# A minibinder on the helix and strands of a DUF721 domain

The surface covered by this binder ran from a hydrophobic patch on a helix, across exposed strand residues, to a lysine-rich loop. It belonged to a DUF721 domain-containing protein from a Rickettsiales bacterium, and the binder was a helical miniprotein of 82 residues. All structures and binding effects were computed, not measured.

Target sequence: MVKRIKKTKSISSLVPLILKPLKKKKSNELFQIQLYWQKIFNDEVFNFSFPNRIFFHRNLRTLEIKVKEKKIIEISYNSEFILSEINRFFGDKYIQSIKFLKE

Starting binder: HHHLTRREQIAREIDRLEGQEFNLERKIKVLKRNLRKLKRKIRRAKKRSYELEREYREIQQILRKSQAQLRRVRRRLKQLRQ

The predicted pose of the binder on its target:
């Protein structure tokens, strides 16, 4: 959709559009989560984790997260926080559950 | 940041960088995989585009011939109706 930019909105108002996932097919959601993983969280400890795949477990859309062994206990305690931050970043409740996998 | 020694500051920075390394290694693998997928899609789209362009030209030729034929039919009808 092309809109004229004669209205007085600044270029800075476009930054959220660049960071938000595009209205693309659902098949890109895992890639978007992977691409923006380090930006979703303020705490850098979550860089010791990485989203691996999405699958359905007991009818819940579940994100499998690989976690470096030395941080698995610390990160696994944050399941609800991680879920909340993912859904906040993308603006919907697409992921419903999280499963951690030690690597 | 509570009174860390230089060794403690270095250890924390190493830990931070190890996290970045873990994330970036995996992110790069995902990016490379997606680039390969896109490259294949681009090749298919170019092939399909060439096929569609050929079809467009073929239909365009038929259209031009049909329009010319219609003009001749209309002229003949005008002559016969007068």
């Amino acid at each position: 959709m092309v809109k004229r930019i004669k209205k007085t909105k600044s270029i800075s108002s476009l930054v959220p559009l660049i960071l938000k996932p595009l209205k693309k097919k659902k098949s890109n959601e895992l890639f978007q989560i992977q691409l923006y993983w380090q930006k979703i969280f303020n705490d850098e400890v979550f860089n010791f984790s990485f989203p691996n795949r999405i699958f359905f477990h007991r009818n819940l859309r579940t994100l499998e997260i690989k976690v470096k062994e030395k941080k698995i206990i610390e990160i696994s305690y944050n399941s609800e926080f991680i879920l909340s931050e993912i859904n906040r970043f993308f603006g919907d409740k697409y992921i419903q559950s999280i499963k951690f996998l030690k690597e | 940041h509570h009174h860390l020694t230089r060794r403690e500051q270095i250890a924390r920075e190493i830990d931070r960088l190890e996290g970045q390394e873990f994330n970036l290694e995996r992110k790069i693998k995902v990016l490379k995989r997606n680039l390969r997928k896109l490259k294949r899609k681009i090749r298919r789209a170019k092939k399909r585009s060439y096929e569609l362009e050929r079809e467009y030209r073929e239909i365009q030729q038929i259209l031009r011939k049909s329009q010319a034929q219609l003009r001749r039919v209309r002229r003949r009808l005008k002559q016969l109706r007068q």

Helix 1 of the binder formed the starting interface. At one end, its D15 and E18 lay against target F48 and paired with the loop lysines, while its R16 paired with target E44. In the middle, binder F22, N23, R26 and K27 covered the area around target N47 to F50. At the other end, binder V30, L31 and N34 gathered around target F31.

Each variant was made from, and compared with, the best design so far, called the template.

## Around target F48 and F31

The short version for E18L/G19F: likely far worse binding. Binder E18 had formed a salt bridge with target K70, and binder G19 had only grazed target N47 and F48. Leucine cannot keep that charge pair, and a phenyl ring may not have fitted where glycine let the helix come close. Both explanations were inferences, since the variant could not be placed reliably on the target.

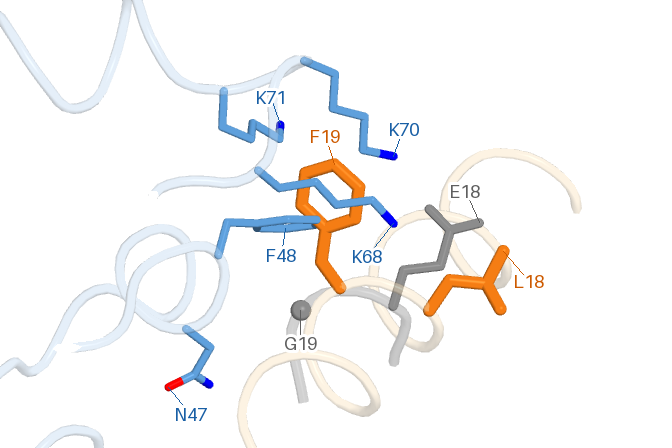
G19F and E18L laid onto the earlier pose, with old side chains in gray, new ones in orange, and target residues including N47, F48 and K70 in blue. Throughout, dashed lines are the polar contacts of just the one model drawn; the discussion ignores those that don't recur across predictions.

According to the prediction, N34F/R44A made the binder no better or worse at holding the target. Phenylalanine at binder position 34 rested on target F31, as asparagine had, and binder position 44 had no lasting contact in either form. Bringing two aromatic rings together offered no evident gain.

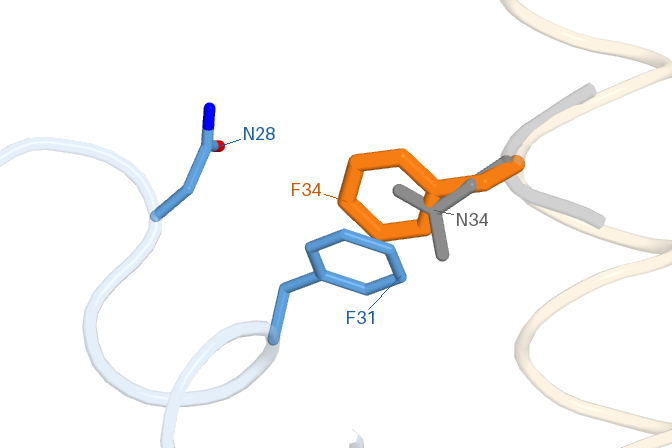
Binder N34F beside target N28 and F31.

Our model estimated that Q20E/F22Y left binding about the same. Binder position 20 stayed at the fringe, near target N47. Binder Y22 kept the ring's packing against target F48, S49 and K68, lost target V67, and formed a hydrogen bond to target E103. An exposed hydrogen bond competes with water, which may explain why it added little.

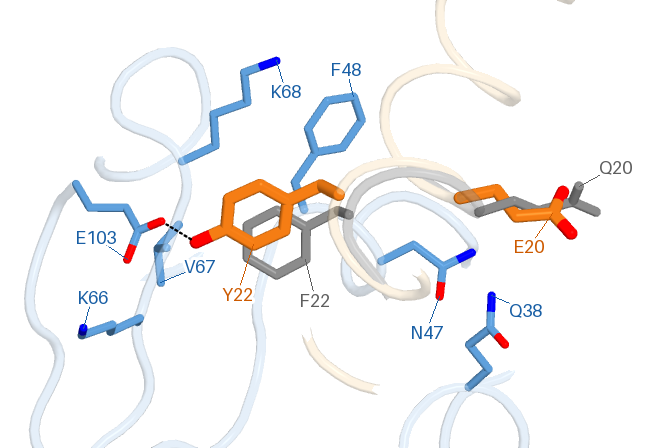
F22Y and Q20E near target Q38, N47, F48, K68 and E103, with the old binder laid onto the new pose.

After E18D/V30I, the predicted affinity for the target was essentially unchanged. The shorter acid at binder position 18 kept target F48 and the K70 salt bridge, and also paired with target K68. Binder I30 met the same target residues as valine: F31, Q34 and F50. Both substitutions preserved the chemistry of their sites.

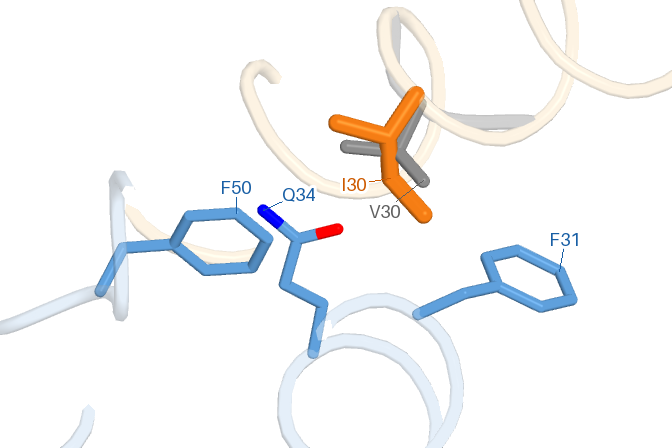
V30I against target F31, Q34 and F50, with the old binder laid onto the new pose.

## Along the target's helices

The short version for R16K/N34L: likely worse binding. Binder K16 retained the salt bridge to target E44, binder L34 still lay on target F31, and binder L31 even gained contact with target L35. These contacts did not explain the loss, and neither substitution could be blamed alone. The starting design remained the template.

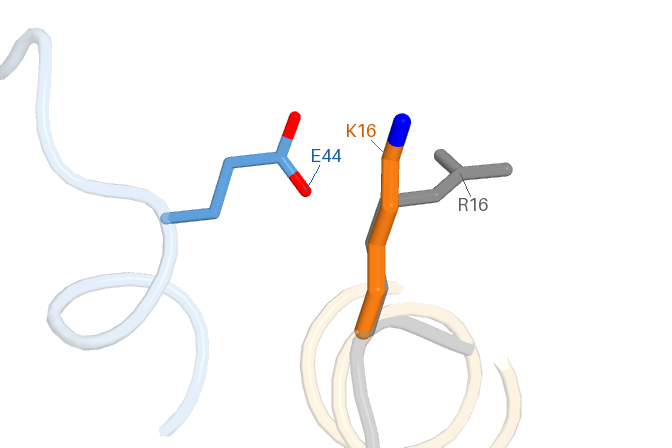
Binder R16K opposite target E44.

According to the prediction, N23M/L31I made the binder better at holding the target. Binder M23 lay against target Q38 and N47, as asparagine had, but offered a longer, nonpolar side chain that costs less to remove from water. Binder I31 kept target F31 and also reached target L35. Improved hydrophobic packing at either site could have accounted for the gain. This variant became the template.

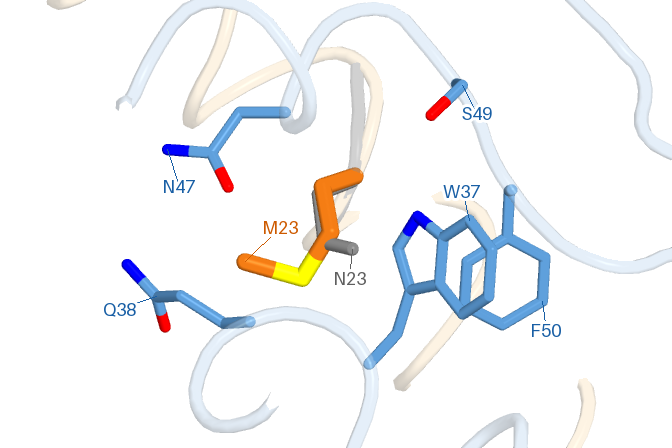
Binder N23M among target W37, Q38, N47, S49 and F50.

## The target's strands and the margins of the interface

Our model estimated that R26N/N34F did not appreciably change binding. Binder R26 had rested on target F50 and formed a salt bridge with target E103. Asparagine kept F50 but exchanged the bridge for packing and a hydrogen bond with target K66, while binder F34 again met target F31. Elsewhere, binder F22 lost target V67, binder V30 lost target F31, and binder K29 came near the like charge of target K66. Gains and losses may have cancelled.

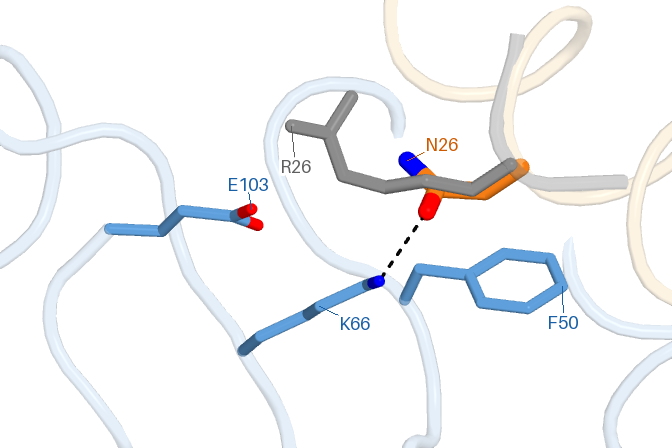
Binder R26N with target F50, K66 and E103.

After E13D/N34F, the computed affinity stayed about where it was. Neither acid at binder position 13 engaged the target steadily, and binder F34 simply took over the contact with target F31. Once more, a variant with a ring at this position showed no advantage.

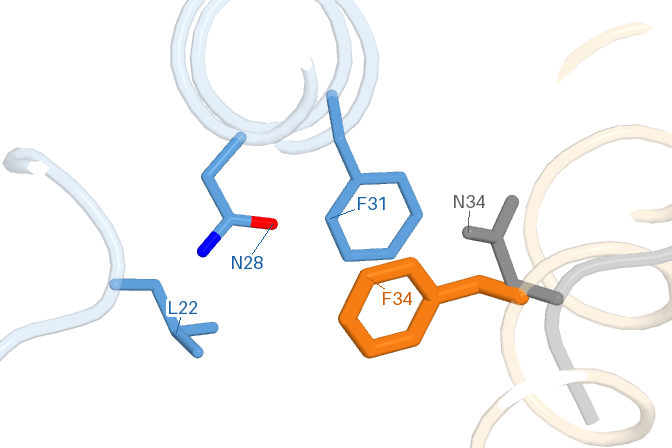
N34F near target L22, N28 and F31, with the old binder laid onto the new pose.

The short version for Q20M/K78R: likely no change. Binder Q20 had brushed target N47, and methionine made only glancing contact with target Q38 and N47, probably burying too little surface to matter. Binder position 78, on helix 2, had no persistent partner on the target before or after.

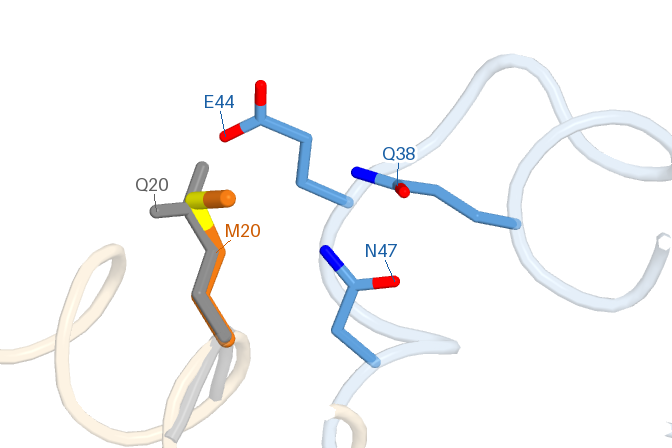
Binder Q20M near target Q38, E44 and N47.

According to the prediction, R26N/K47G made the binder far better at holding the target. Binder N26 again stayed on target F50 and traded target E103 for a hydrogen bond to target K66, and binder F22 again lost target V67. Position 47, in the binder's loop, made no stable target contact as lysine or glycine, yet I59 on binder helix 2 now reached target F31.

Glycine allows backbone angles that other residues disfavor, so it may have eased the turn and let helix 2 settle closer. The neutral result for R26N/N34F suggested a role for the loop, but K47G was never tried alone, so the credit belonged to the pair. Both substitutions entered the template.

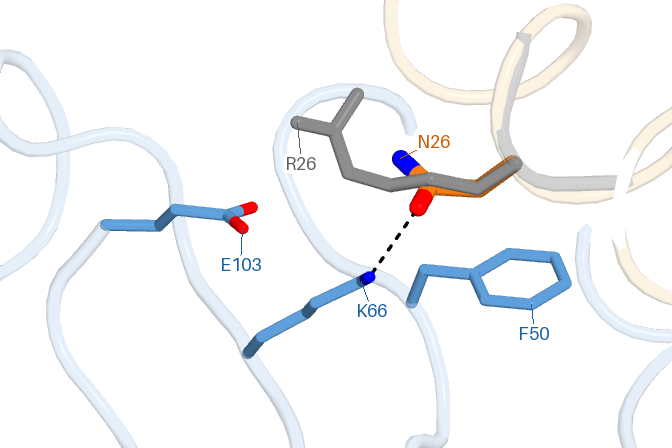
Binder R26N beside target F50, K66 and E103.

Our model estimated that N26F/N34Y left binding much as it was. Binder F26 gave up the hydrogen bond and spread across target F50, K66 and E103, while binder Y34 kept the contact with target F31. Broader packing may have made up for the lost polar interaction.

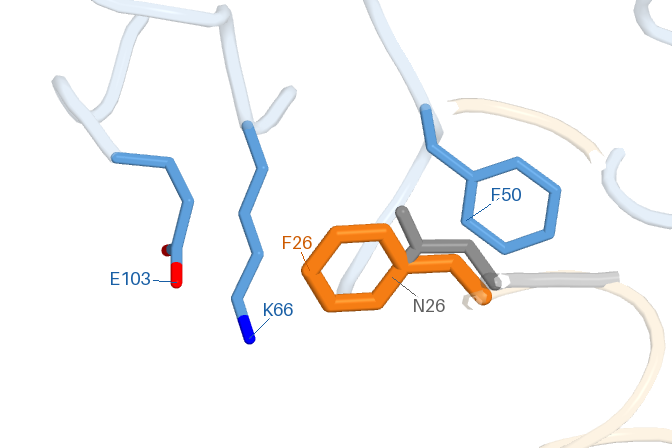
Binder N26F with target F50, K66 and E103.

## From the lysine loop to target L35

After E18Q/M23I, the modelled affinity was about the same. Binder Q18 stayed on target F48 without the K70 salt bridge. At binder position 23, isoleucine kept target Q38 but left N47 for target W37 and F50. Binder D15 lost target F48 and K71, and binder N26 lost its packing on target K66. A new salt bridge from binder R12 to target E44 may have offset these losses. The charge at position 18 thus appeared dispensable in this setting.

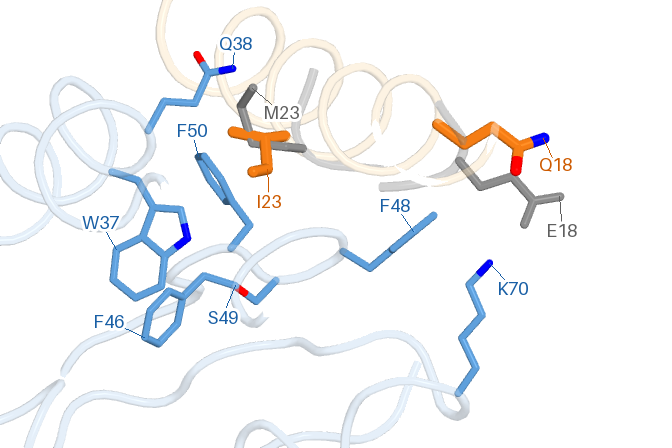
Binder M23I and E18Q with target W37, Q38, F48, F50 and K70.

The short version for G19A/F22Y: binding likely unchanged. The methyl group of binder A19 settled against target N47 and F48, which glycine had hardly reached, and binder Y22 added its hydrogen bond to target E103. Position 19 evidently had room for a small side chain, although the earlier E18L/G19F result hinted at a size limit.

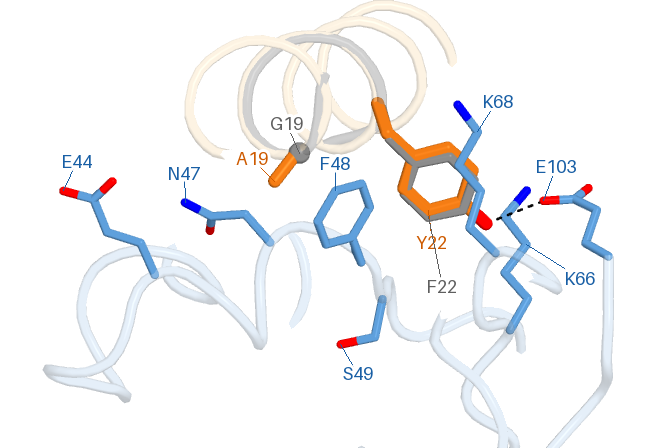
Binder F22Y and G19A beside target N47, F48, S49, K68 and E103.

According to the prediction, M23S/N26R held the target about as well as the template did. Binder S23 kept target Q38 and N47 and formed a hydrogen bond to the former. Binder R26 left target K66 to restore the E103 salt bridge, and binder F22 regained target V67. Neither a nonpolar residue at 23 nor asparagine at 26 therefore seemed essential, at least with binder I31 and G47 in place.

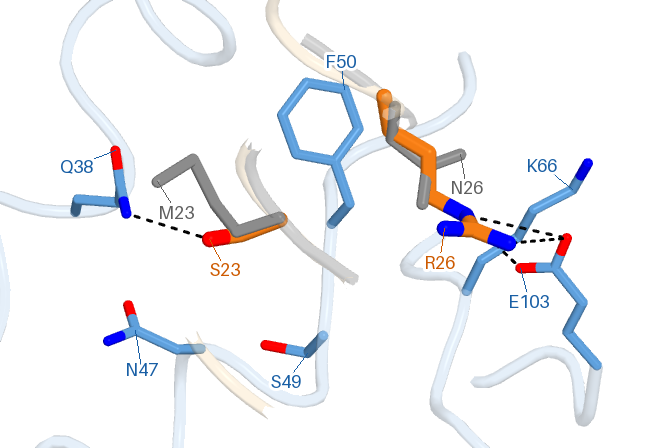
Binder M23S and N26R with target Q38, N47, F50, K66 and E103.

Our model estimated that D15Q/F22Y made no real difference to binding. Binder Q15 lost the salt bridges to target K70 and K71 and only skimmed target F48 and K71, while binder N26 lost its packing on target K66. Binder Y22 again bonded to target E103. Since tyrosine had brought no clear gain in other variants, the exposed salt bridges of D15 probably contributed little.

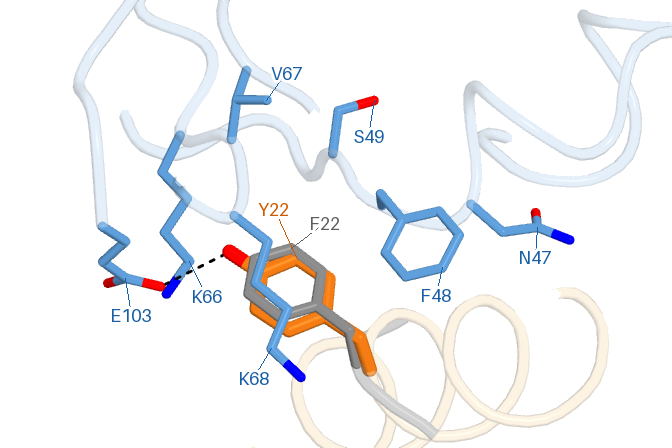
Binder F22Y among target F48, S49, K68 and E103.

After K27Y/I31P, the predicted affinity was lower. Binder Y27 lay on target L35 and F50 as lysine had, but binder P31 lost isoleucine's hold on target F31 and L35. The binder shifted: its I59 left target F31, its F22 replaced its N26 in packing on target K66, and its M23 gained target W37 and a backbone hydrogen bond with target N47. Proline lacks the amide hydrogen that a helix needs, so distortion of helix 1 was a plausible cause, though a cost from K27Y could not be excluded. The template was kept.

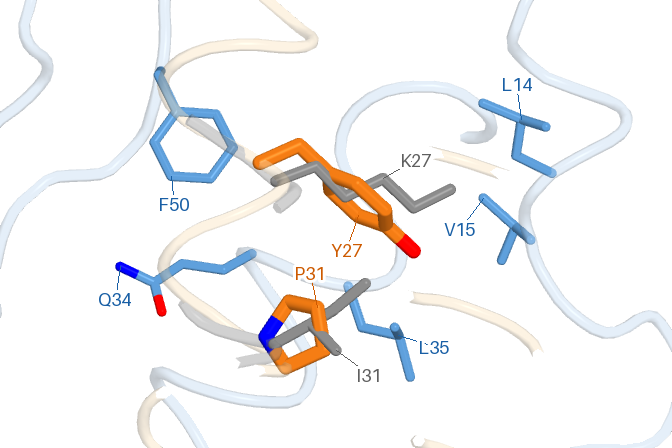
K27Y and I31P near target Q34, L35 and F50, with the old binder laid onto the new pose.

## The interface as a whole

The best design carried N23M/R26N/L31I/K47G. It was predicted to bind far better than the starting design, with a confidently modelled interface.

Final binder: HHHLTRREQIAREIDRLEGQEFMLENKIKVIKRNLRKLKRKIRRAKGRSYELEREYREIQQILRKSQAQLRRVRRRLKQLRQ

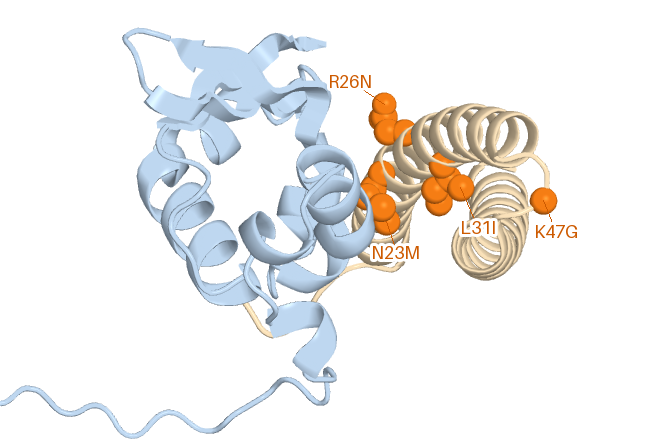
The whole final complex, with the target in pale blue, the binder in pale orange, and side chains that differ from the start as orange spheres.

The predictions favored an intact helix laid across target F48, F50 and F31. An aromatic residue at binder position 22, phenylalanine or tyrosine, covered target F48. Branched aliphatic side chains at binder positions 30 and 31 covered the patch around target F31 and L35, supported by I59 and I62 from helix 2. The largest predicted gain came with glycine in the binder's loop at 47, introduced together with N26.

Binder positions 23 and 26 accepted polar or nonpolar side chains that kept contact with target Q38 and F50, respectively. Acids at binder positions 15 and 18 complemented the target's lysines, though glutamine was tolerated at either, and aromatic rings at binder position 34 offered no evident benefit. The combinations that the predictions disfavored were a bulky ring at binder position 19 with leucine at 18, lysine at 16 with leucine at 34, and a helix-breaking proline at 31 with tyrosine at 27.